# Design review: an antibody Fv against glycine cleavage system H protein

The target was the glycine cleavage system H protein of a Dehalococcoidia bacterium, possibly a single domain of it. Its site was a largely acidic surface formed mostly by loops and helices.

Target sequence: MGEGEPTQTPHDLAYSNDHLWVRRDGGEALLGVTAFACDQLGEIVYVELPEAGTVLHQDEPFGVIESVKSVSDLFAPVSGLVVERNDAAVGAPEVIGQSPYGEGWLLRVSVGDEGEMDSLMDATTYRETFLGD

Starting antibody Fv: VH: EVQLQESGPSLVKPSQTLSLTCSVTGDSITSRAWSWIRKFPGNKLEYMGYISTSGSANYHPSLKSRISITRDTSKNQYYLQLNSVTTEDTATYYCASRRGDVWGAGTTVTVSS VL: DIVLTQSPATLSVTPGDSVSLSCRASQSIYRVLHWYQQKSHESPRLLIKYASRSASGIPSRFSGSGSGTDFTLSINSVETEDFGMYFCQQDLQRLATFGGGTKLEIK

Predicted complex (target, then binder):
């Protein structure tokens, strides 16, 4: 496995207790699962995600992720309207574990509430909380 | 600035339903999840439950048969109902944001004959 | 349910003393543990988030440490305004739970 120390938790993202990341891009955000979550899950074989037009609600389940070891709900890190689903990840779920912060993104959502972002962790807090840094 | 204020009766008789209101200002009731928490005599805190941004409620298992948390988005309020109260439900009741960064002042409710 | 056990139940100190309050979880909660202060006739106030991160406006004499199952709130040089109740809370699970509290009182 790789040695290097590229950021396992990119500094420009926000993170939830349920191990989803949020990359803000203007009035929209990308959502995905963290590398830590992928390590906990193991090999990802299936993902079920909502279609564009679905409304997400913070802290509520929005989808399912399945690995060879377990099935877990995906919990929304923020509320918003789904504007794009990563159909490449749905068709080839292994990309989620292979590139969790890049090609393995899950949803793009239109976000409206800055207050919800304040409830999320920054990278330093997430790493300290779950990774022991 | 977000502010929360509890309101409701200070005295409720055993076997009745306790009904409390939390009025929220400075934020929309639908923008985050909101909680009810109570403090018993003897300084024990109990997390009773919360209502999510979608309006779905989640309850502590010990209260699940008696508790209801609802909201009225047009009034920007959310509510606690606790059925079949006993003297052991005597407590100070707080509304709070789910993450605990904003709290109301609390309201003391005594359950007594 | 995750049970949080706080000790001691009561801690009597003189202003100027430094103290440590313990919170122990029944299973690992990583660092998803928060500390609250509640003074007489006030609502709870968030002091420390995620084991060690100060909440906004909290004096530097308050600090937190720990991970897994064992957590500590430290108060360096207790001031008279610090007397009251201290609670730990976990919200790793959707429904948070509180510890039983530690009363910090004047000796």
């Amino acid at each position: 496995m790789g040695e290097g120390e590229p950021t396992q938790t990119p500094h420009d993202l926000a993170y939830s207790n349920d191990h989803l990341w949020v990359r803000r891009d203007g009035g929209e955000a990308l959502l995905g699962v963290t590398a830590f979550a992928c390590d906990q899950l193991g090999e990802i074989v299936y993902v079920e995600l909502p279609e564009a037009g679905t409304v997400l609600h913070q802290d509520e389940p929005f989808g399912v992720i399945e690995s060879v070891k377990s099935v877990s709900d995906l919990f929304a890190p923020v509320s918003g309207l789904v504007v794009e689903r990563n159909d490449a990840a749905v068709g080839a779920p292994e990309v989620i574990g292979q590139s969790p912060y890049g090609e393995g993104w899950l949803l793009r959502v239109s976000v409206g509430d800055e207050g919800e972002m304040d409830s999320l962790m920054d990278a330093t807090t997430y790493r300290e909380t779950f990774l022991g840094d | 600035e977000v502010q929360l204020q509890e309101s409701g009766p200070s005295l409720v008789k055993p076997s009745q339903t306790l009904s409390l209101t939390c009025s929220v200002t400075g934020d929309s009731i639908t923008s985050r999840a909101w909680s009810w928490i109570r403090k018993f005599p003897g300084n024990k805190l109990e997390y009773m439950g919360y209502i999510s941004t979608s309006g779905s409620a989640n309850y502590h298992p010990s209260l699940k048969s008696r508790i209801s948390i609802t909201r009225d988005t047009s009034k920007n309020q959310y509510y606690l109902q606790l059925n079949s109260v006993t003297t052991e439900d005597t407590a100070t009741y707080y509304c709070a944001s789910r993450r605990g960064d904003v709290w109301g002042a609390g309201t003391t409710v005594t359950v007594s004959s | 349910d995750i049970v949080l056990t706080q000790s001691p139940a009561t801690l009597s100190v003189t202003p100027g003393d430094s103290v440590s309050l313990s919170c122990r979880a029944s299973q690992s909660i990583y660092r998803v543990l928060h500390w609250y202060q509640q003074k007489s006739h006030e609502s709870p106030r968030l002091l420390i988030k995620y084991a060690s991160r100060s909440a906004s406006g909290i004096p530097s004499r308050f600090s937190g440490s720990g991970s897994g199952t064992d957590f500590t709130l430290s108060i360096n040089s207790v001031e008279t305004e610090d007397f009251g109740m201290y609670f730990c809370q976990q919200d790793l699970q959707r429904l948070a739970t509180f510890g039983g509290g530690t009363k910090l009182e004047i000796k």

Numbering runs sequentially along each chain and follows no antibody scheme. Every structure and binding outcome described here was computed, and none was measured.

In the starting model, heavy-chain CDR-H2 and CDR-H3 met the target loop carrying H57, D59 and E60. The light chain covered the target's helical T125, E128, T129 and F130 and reached its N17, D18 and F75. Each variant was made from, and compared with, the best design up to that point, called the working design.

## Heavy-chain R98K + light-chain Y50A

The R98K + Y50A variant had lower predicted affinity than the working design. Heavy-chain R98 in CDR-H3 had formed a salt bridge with target D59. Light-chain Y50 in CDR-L2 had hydrogen-bonded to target N17 and rested against M121, T125 and T129, a surface alanine could hardly cover. The variant could not be placed reliably on the target, and the pairing left each mutation's share unclear.

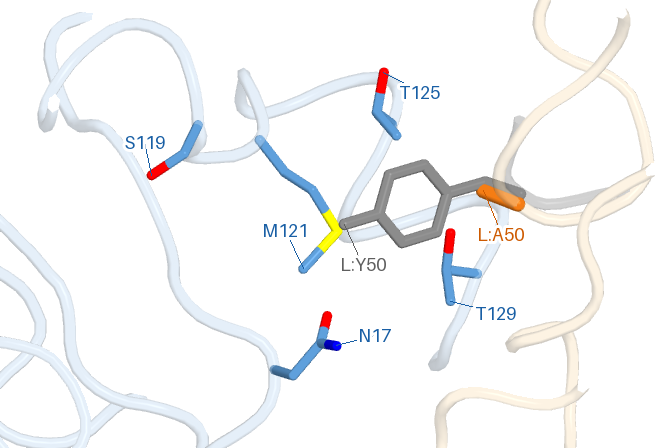
Light-chain Y50A is overlaid on the earlier pose near target N17, M121, T125 and T129, with the old side chain gray, the new one orange and target residues blue. Each close-up shows one of several predicted models, with close polar atoms joined by dashes; the text counts only contacts that most of the models share.

## Heavy-chain S54T

Applied to the working design, heavy-chain S54T was predicted to disfavor binding. This CDR-H2 serine had lain against target H57 and hydrogen-bonded to E60. Threonine keeps the hydroxyl but adds a methyl group, which may have crowded the loop, although no dependable pose emerged to show this.

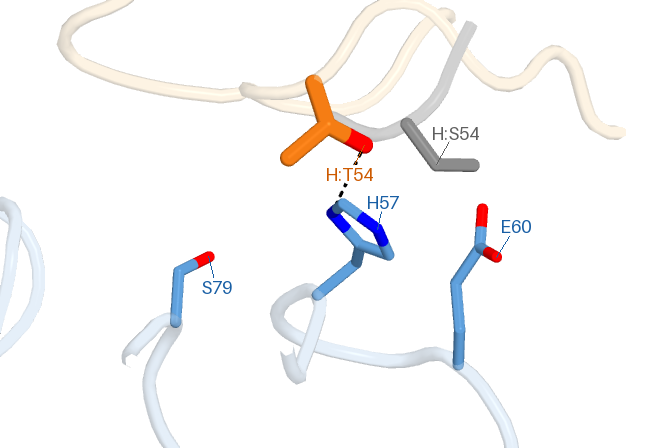
Heavy-chain S54T is shown beside target H57, E60 and S79.

## Heavy-chain R98K

With heavy-chain R98K alone, predicted affinity sank below that of the working design. The binding geometry became uncertain even though the positive charge was kept. Arginine's reach and flat guanidinium group probably suited both packing and pairing with target D59. Since this mutation was harmful by itself, the effect of light-chain Y50A remained unresolved.

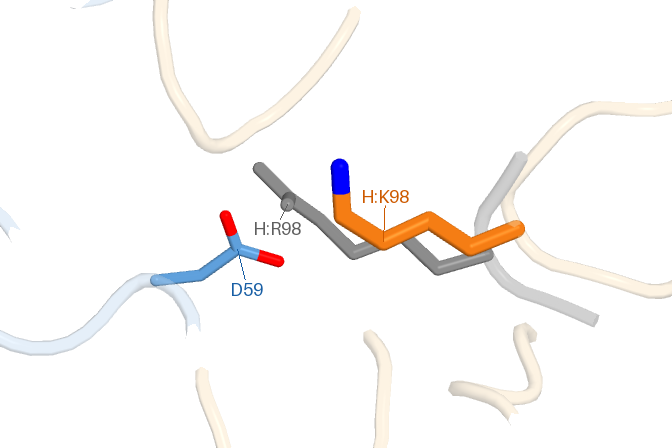
Heavy-chain R98K is shown with target D59.

## Heavy-chain S31K + light-chain R94Y

The S31K + R94Y variant was modelled as binding less strongly than the working design. Heavy-chain S31 in CDR-H1 had only grazed target D113 and E116. Light-chain R94 in CDR-L3 had formed salt bridges with target D18 and D59, hydrogen-bonded to the D59 backbone and leaned on F75. Losing that charge was a plausible cause, but the mutations were not separated and the variant had no reliable pose.

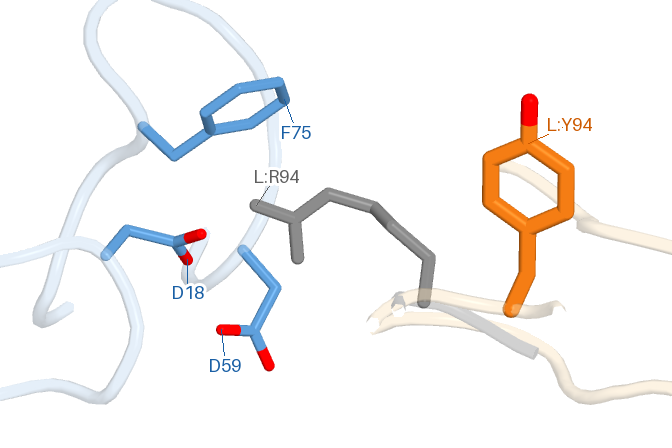
Light-chain R94Y is overlaid on the earlier pose beside target D18, D59 and F75.

## Heavy-chain I29V

Heavy-chain I29V gave higher predicted affinity and became the working design. Neither residue at this CDR-H1 position made lasting contact with the target. Elsewhere, light-chain Y30 lost its contact with target F36, and light-chain R94 lost its hydrogen bond to the target D59 backbone. These changes did not explain the gain, though the smaller side chain may have altered how its loop settled.

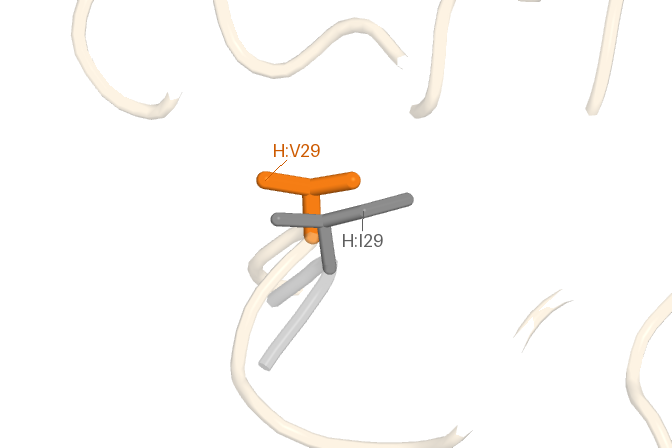
Heavy-chain I29V is shown with no target residue near enough to draw.

## Heavy-chain S54Y

Heavy-chain S54Y strongly disfavored binding in the prediction. A bulky ring replaced the serine that had met target H57 and E60, and no trustworthy arrangement was found. Together with the threonine result, this suggested room for a small hydroxyl side chain and little more.

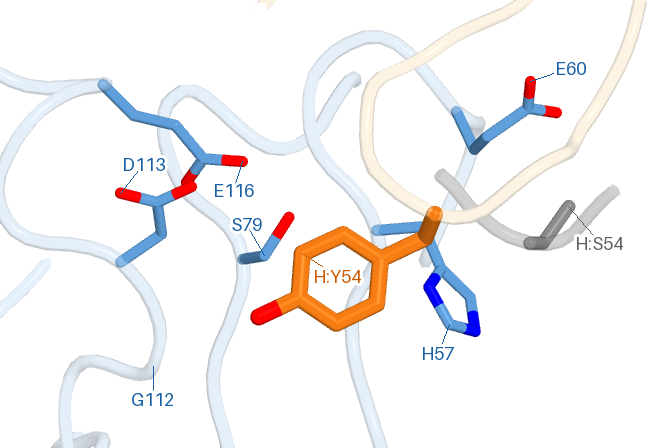
Heavy-chain S54Y is shown among target H57, E60, S79, D113 and E116.

## Light-chain R31H + V32S

The predicted affinity of light-chain R31H + V32S fell far below that of the working design. In CDR-L1, R31 had lain along target E128 and T129 and hydrogen-bonded to the E128 backbone, while V32 had touched target F130. Histidine is shorter than arginine and mostly neutral, and serine offers an aromatic ring little nonpolar surface. Either change could have been why the variant lacked a credible pose.

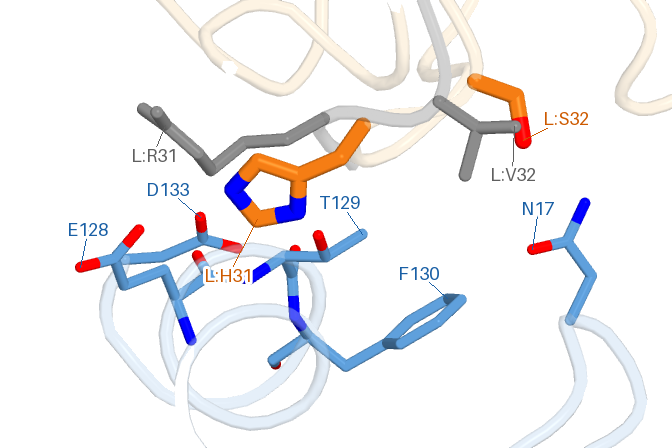
Light-chain R31H + V32S is overlaid on the earlier pose near target E128, T129 and F130.

## Light-chain Y30V + A55L

The light-chain Y30V + A55L variant was predicted to bind more strongly than the working design, and both mutations were carried forward. In CDR-L1, Y30 had rested on target F130, whereas V30 sat against T129. Position 55 in CDR-L2 had no stable target contact before or after.

Elsewhere, heavy-chain S31 gained contact with target D113, heavy-chain S54 gained a backbone hydrogen bond with target H57, and light-chain R94 recovered its bond to the target D59 backbone. The compact valine may have let the whole Fv seat better, but an indirect contribution from the leucine could not be excluded.

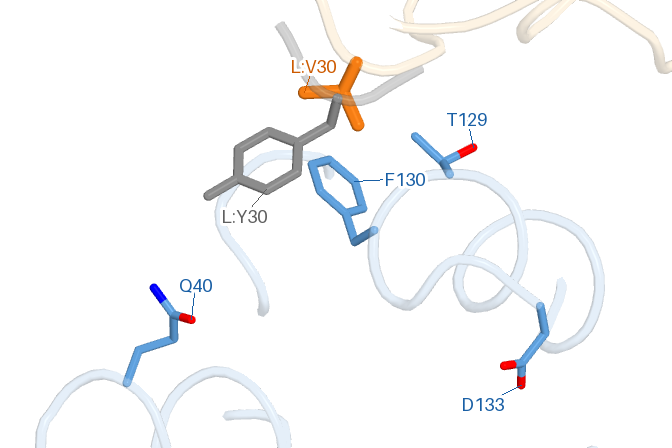
Light-chain Y30V is shown near target Q40, T129, F130 and D133.

## Heavy-chain D27R + R98Y

Heavy-chain D27R + R98Y had lower computed affinity than the working design. In CDR-H1, R27 replaced a like-charge approach to target D113 with a salt bridge, but in CDR-H3, Y98 only brushed target D59, where arginine had paired with it. The pose shifted, costing heavy-chain S31 its contact with target D113, heavy-chain T53 its hydrogen bond to target S79, and heavy-chain S54 its backbone bond with target H57. These losses apparently outweighed the new bridge.

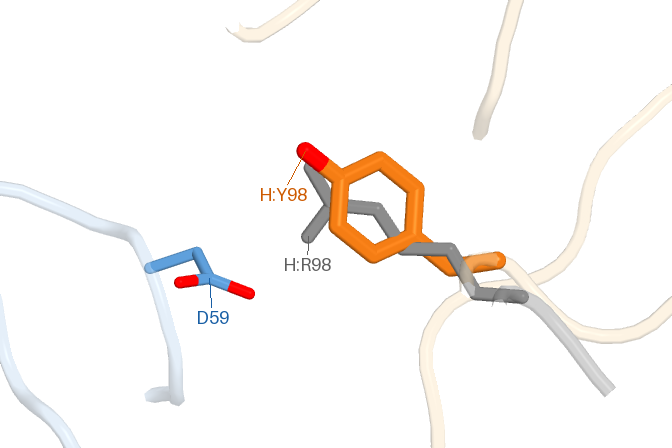
Heavy-chain R98Y is shown with target D59.

## Light-chain K49V + R94I

Applied to the working design, light-chain K49V + R94I was predicted to disfavor binding severely. The framework residue K49 had made only marginal contact with target S119, while R94 had engaged target D18, D59 and F75. No reliable complex was obtained. Isoleucine can supply neither a salt bridge nor a side-chain hydrogen bond, and both variants lacking R94 fared poorly, although each carried another mutation.

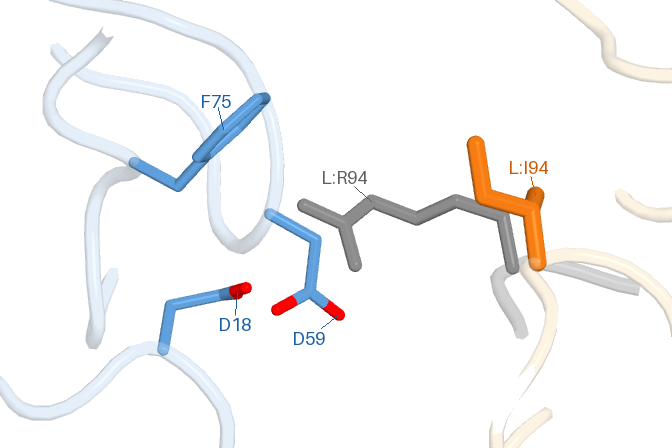
Light-chain R94I is overlaid on the earlier pose beside target D18, D59 and F75.

## Heavy-chain S52R

With heavy-chain S52R, expected affinity dropped far below that of the working design. The CDR-H2 serine had hydrogen-bonded to target E60. Arginine might seem a natural partner for glutamate, but the variant had no convincing placement, perhaps because a long side chain could not fit a gap that serine already spanned.

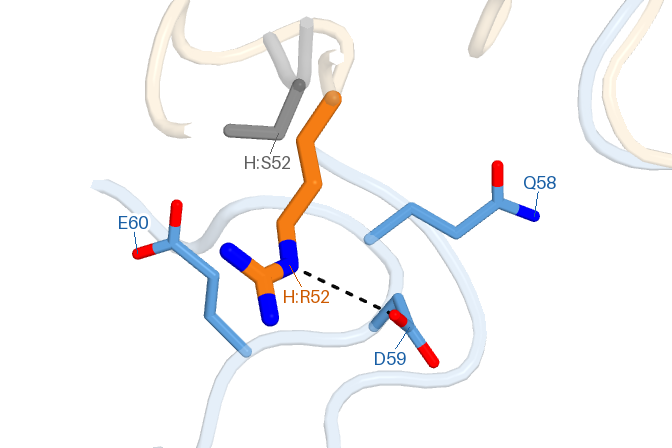
Heavy-chain S52R is shown beside target Q58, D59 and E60.

## Heavy-chain D27K

The heavy-chain D27K variant was modelled as binding more strongly and became the working design. Aspartate had sat close to the like charge of target D113, whereas lysine packed against it and formed a salt bridge. Target E128 also exchanged its salt bridge with light-chain R53 for one with light-chain R31.

Turning repulsion into attraction was the likely benefit. It also suggested that R98Y had been the liability in heavy-chain D27R + R98Y, although D27R was never tried alone.

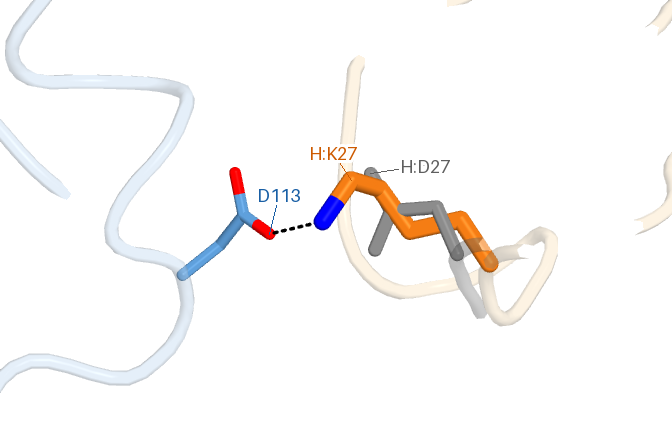
Heavy-chain D27K is shown with target D113.

## Light-chain V30L

Light-chain V30L had lower predicted affinity than the working design. By this stage valine touched both target T129 and F130, and leucine kept only F130. The original tyrosine had also missed T129, so a short side chain branching near the backbone seemed to fit this helical surface better.

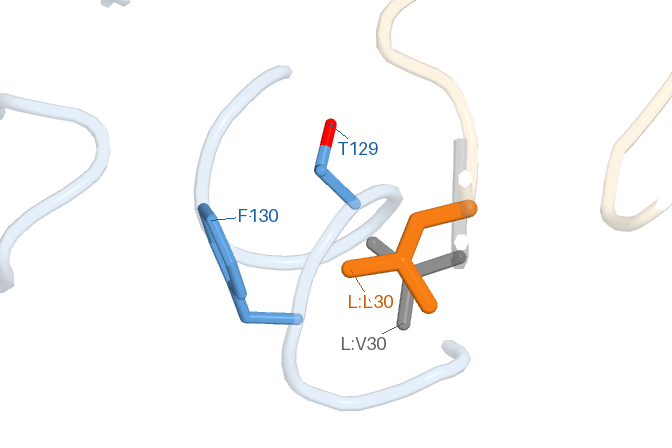
Light-chain V30L is shown beside target T129 and F130.

## Heavy-chain S52H

Heavy-chain S52H was computed to disfavor binding by a wide margin. Serine had supplied a hydrogen bond to target E60, and with histidine the pose could not be established. Both histidine and arginine can donate hydrogen bonds, so their shared problem here was probably size.

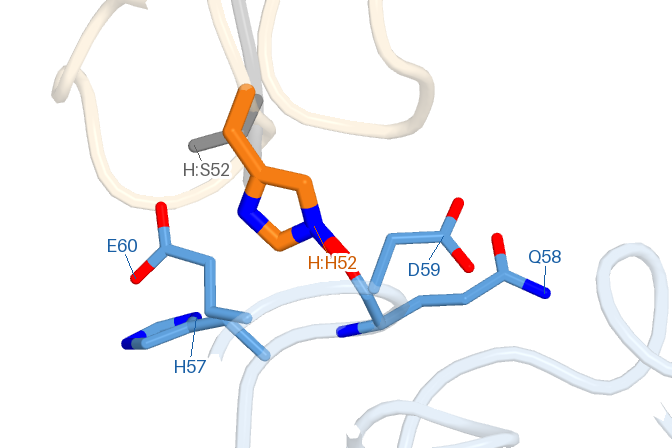
Heavy-chain S52H is shown near target H57, Q58, D59 and E60.

## Heavy-chain T53Y

The predicted affinity of heavy-chain T53Y sank far below that of the working design. This CDR-H2 threonine had hydrogen-bonded to target H57 and S79, and the variant yielded no dependable geometry. Tyrosine carries its hydroxyl much farther from the backbone and probably could not reproduce those close bonds.

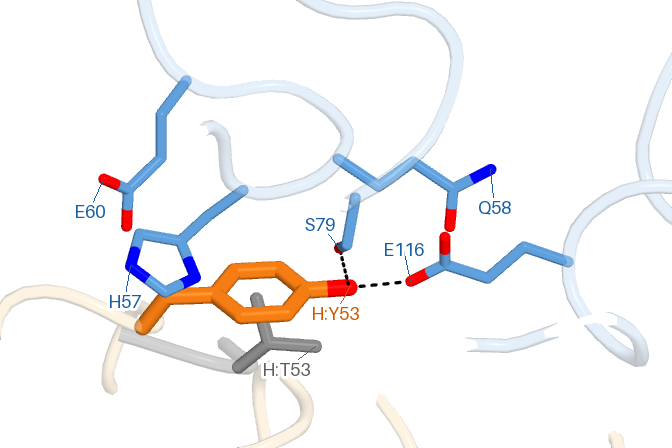
Heavy-chain T53Y is shown among target H57, Q58, E60, S79 and E116.

## Light-chain R31F

The light-chain R31F variant was predicted to bind far less strongly than the working design. Arginine had lain along target E128 and T129 and formed a salt bridge with E128. The Fv adopted a different pose, in which phenylalanine had no persistent target contact. As with the histidine-containing variant, the loss of a long, positively charged side chain was a plausible cause.

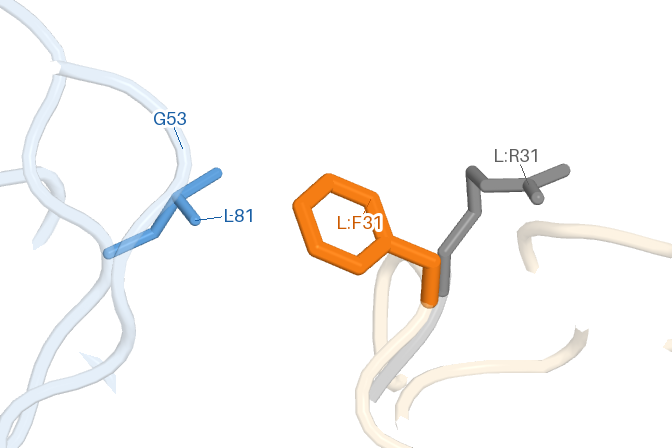
Light-chain R31F is shown with the old binder overlaid on the new pose, near target G53 and L81.

## The final design: heavy-chain D27K + I29V and light-chain Y30V + A55L

The best design overall was the one reached with heavy-chain D27K. Its predicted binding was far better than that of the starting Fv, though its modelled interface was only moderately confident.

Final sequence: VH: EVQLQESGPSLVKPSQTLSLTCSVTGKSVTSRAWSWIRKFPGNKLEYMGYISTSGSANYHPSLKSRISITRDTSKNQYYLQLNSVTTEDTATYYCASRRGDVWGAGTTVTVSS VL: DIVLTQSPATLSVTPGDSVSLSCRASQSIVRVLHWYQQKSHESPRLLIKYASRSLSGIPSRFSGSGSGTDFTLSINSVETEDFGMYFCQQDLQRLATFGGGTKLEIK

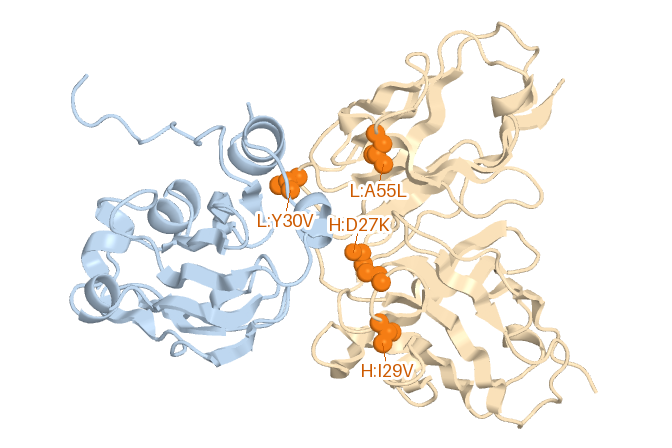
The whole final complex is shown with the target pale blue, the binder pale orange and side chains that differ from the start as orange spheres.

## What this target wants from a binder

The predictions favored positive side chains placed against the target's acids. Heavy-chain R98 and R99 paired with target D59, heavy-chain K27 and R32 with target D113, light-chain R94 with target D18, and light-chain R31 with target E128. Single mutations supported heavy-chain K27 and R98 and light-chain R31. The case for light-chain R94 rested on paired mutations, and heavy-chain R32 and R99 were never varied.

Against target H57, E60 and S79, the models favored the small hydroxyl residues of heavy-chain S52, T53 and S54. Against target T129 and F130, they preferred valine to leucine at light-chain position 30. Light-chain Y50 covered target M121 and T125, though its contribution was never isolated. Away from direct contact, heavy-chain V29 helped for unclear reasons, and the role of light-chain L55 stayed unknown.

The predictions argued against enlarging heavy-chain positions 52 to 54, even with a complementary charge, and against leaving an acid facing target D113. They also disfavored every tested replacement of an interface arginine, including the conservative change to lysine at heavy-chain position 98.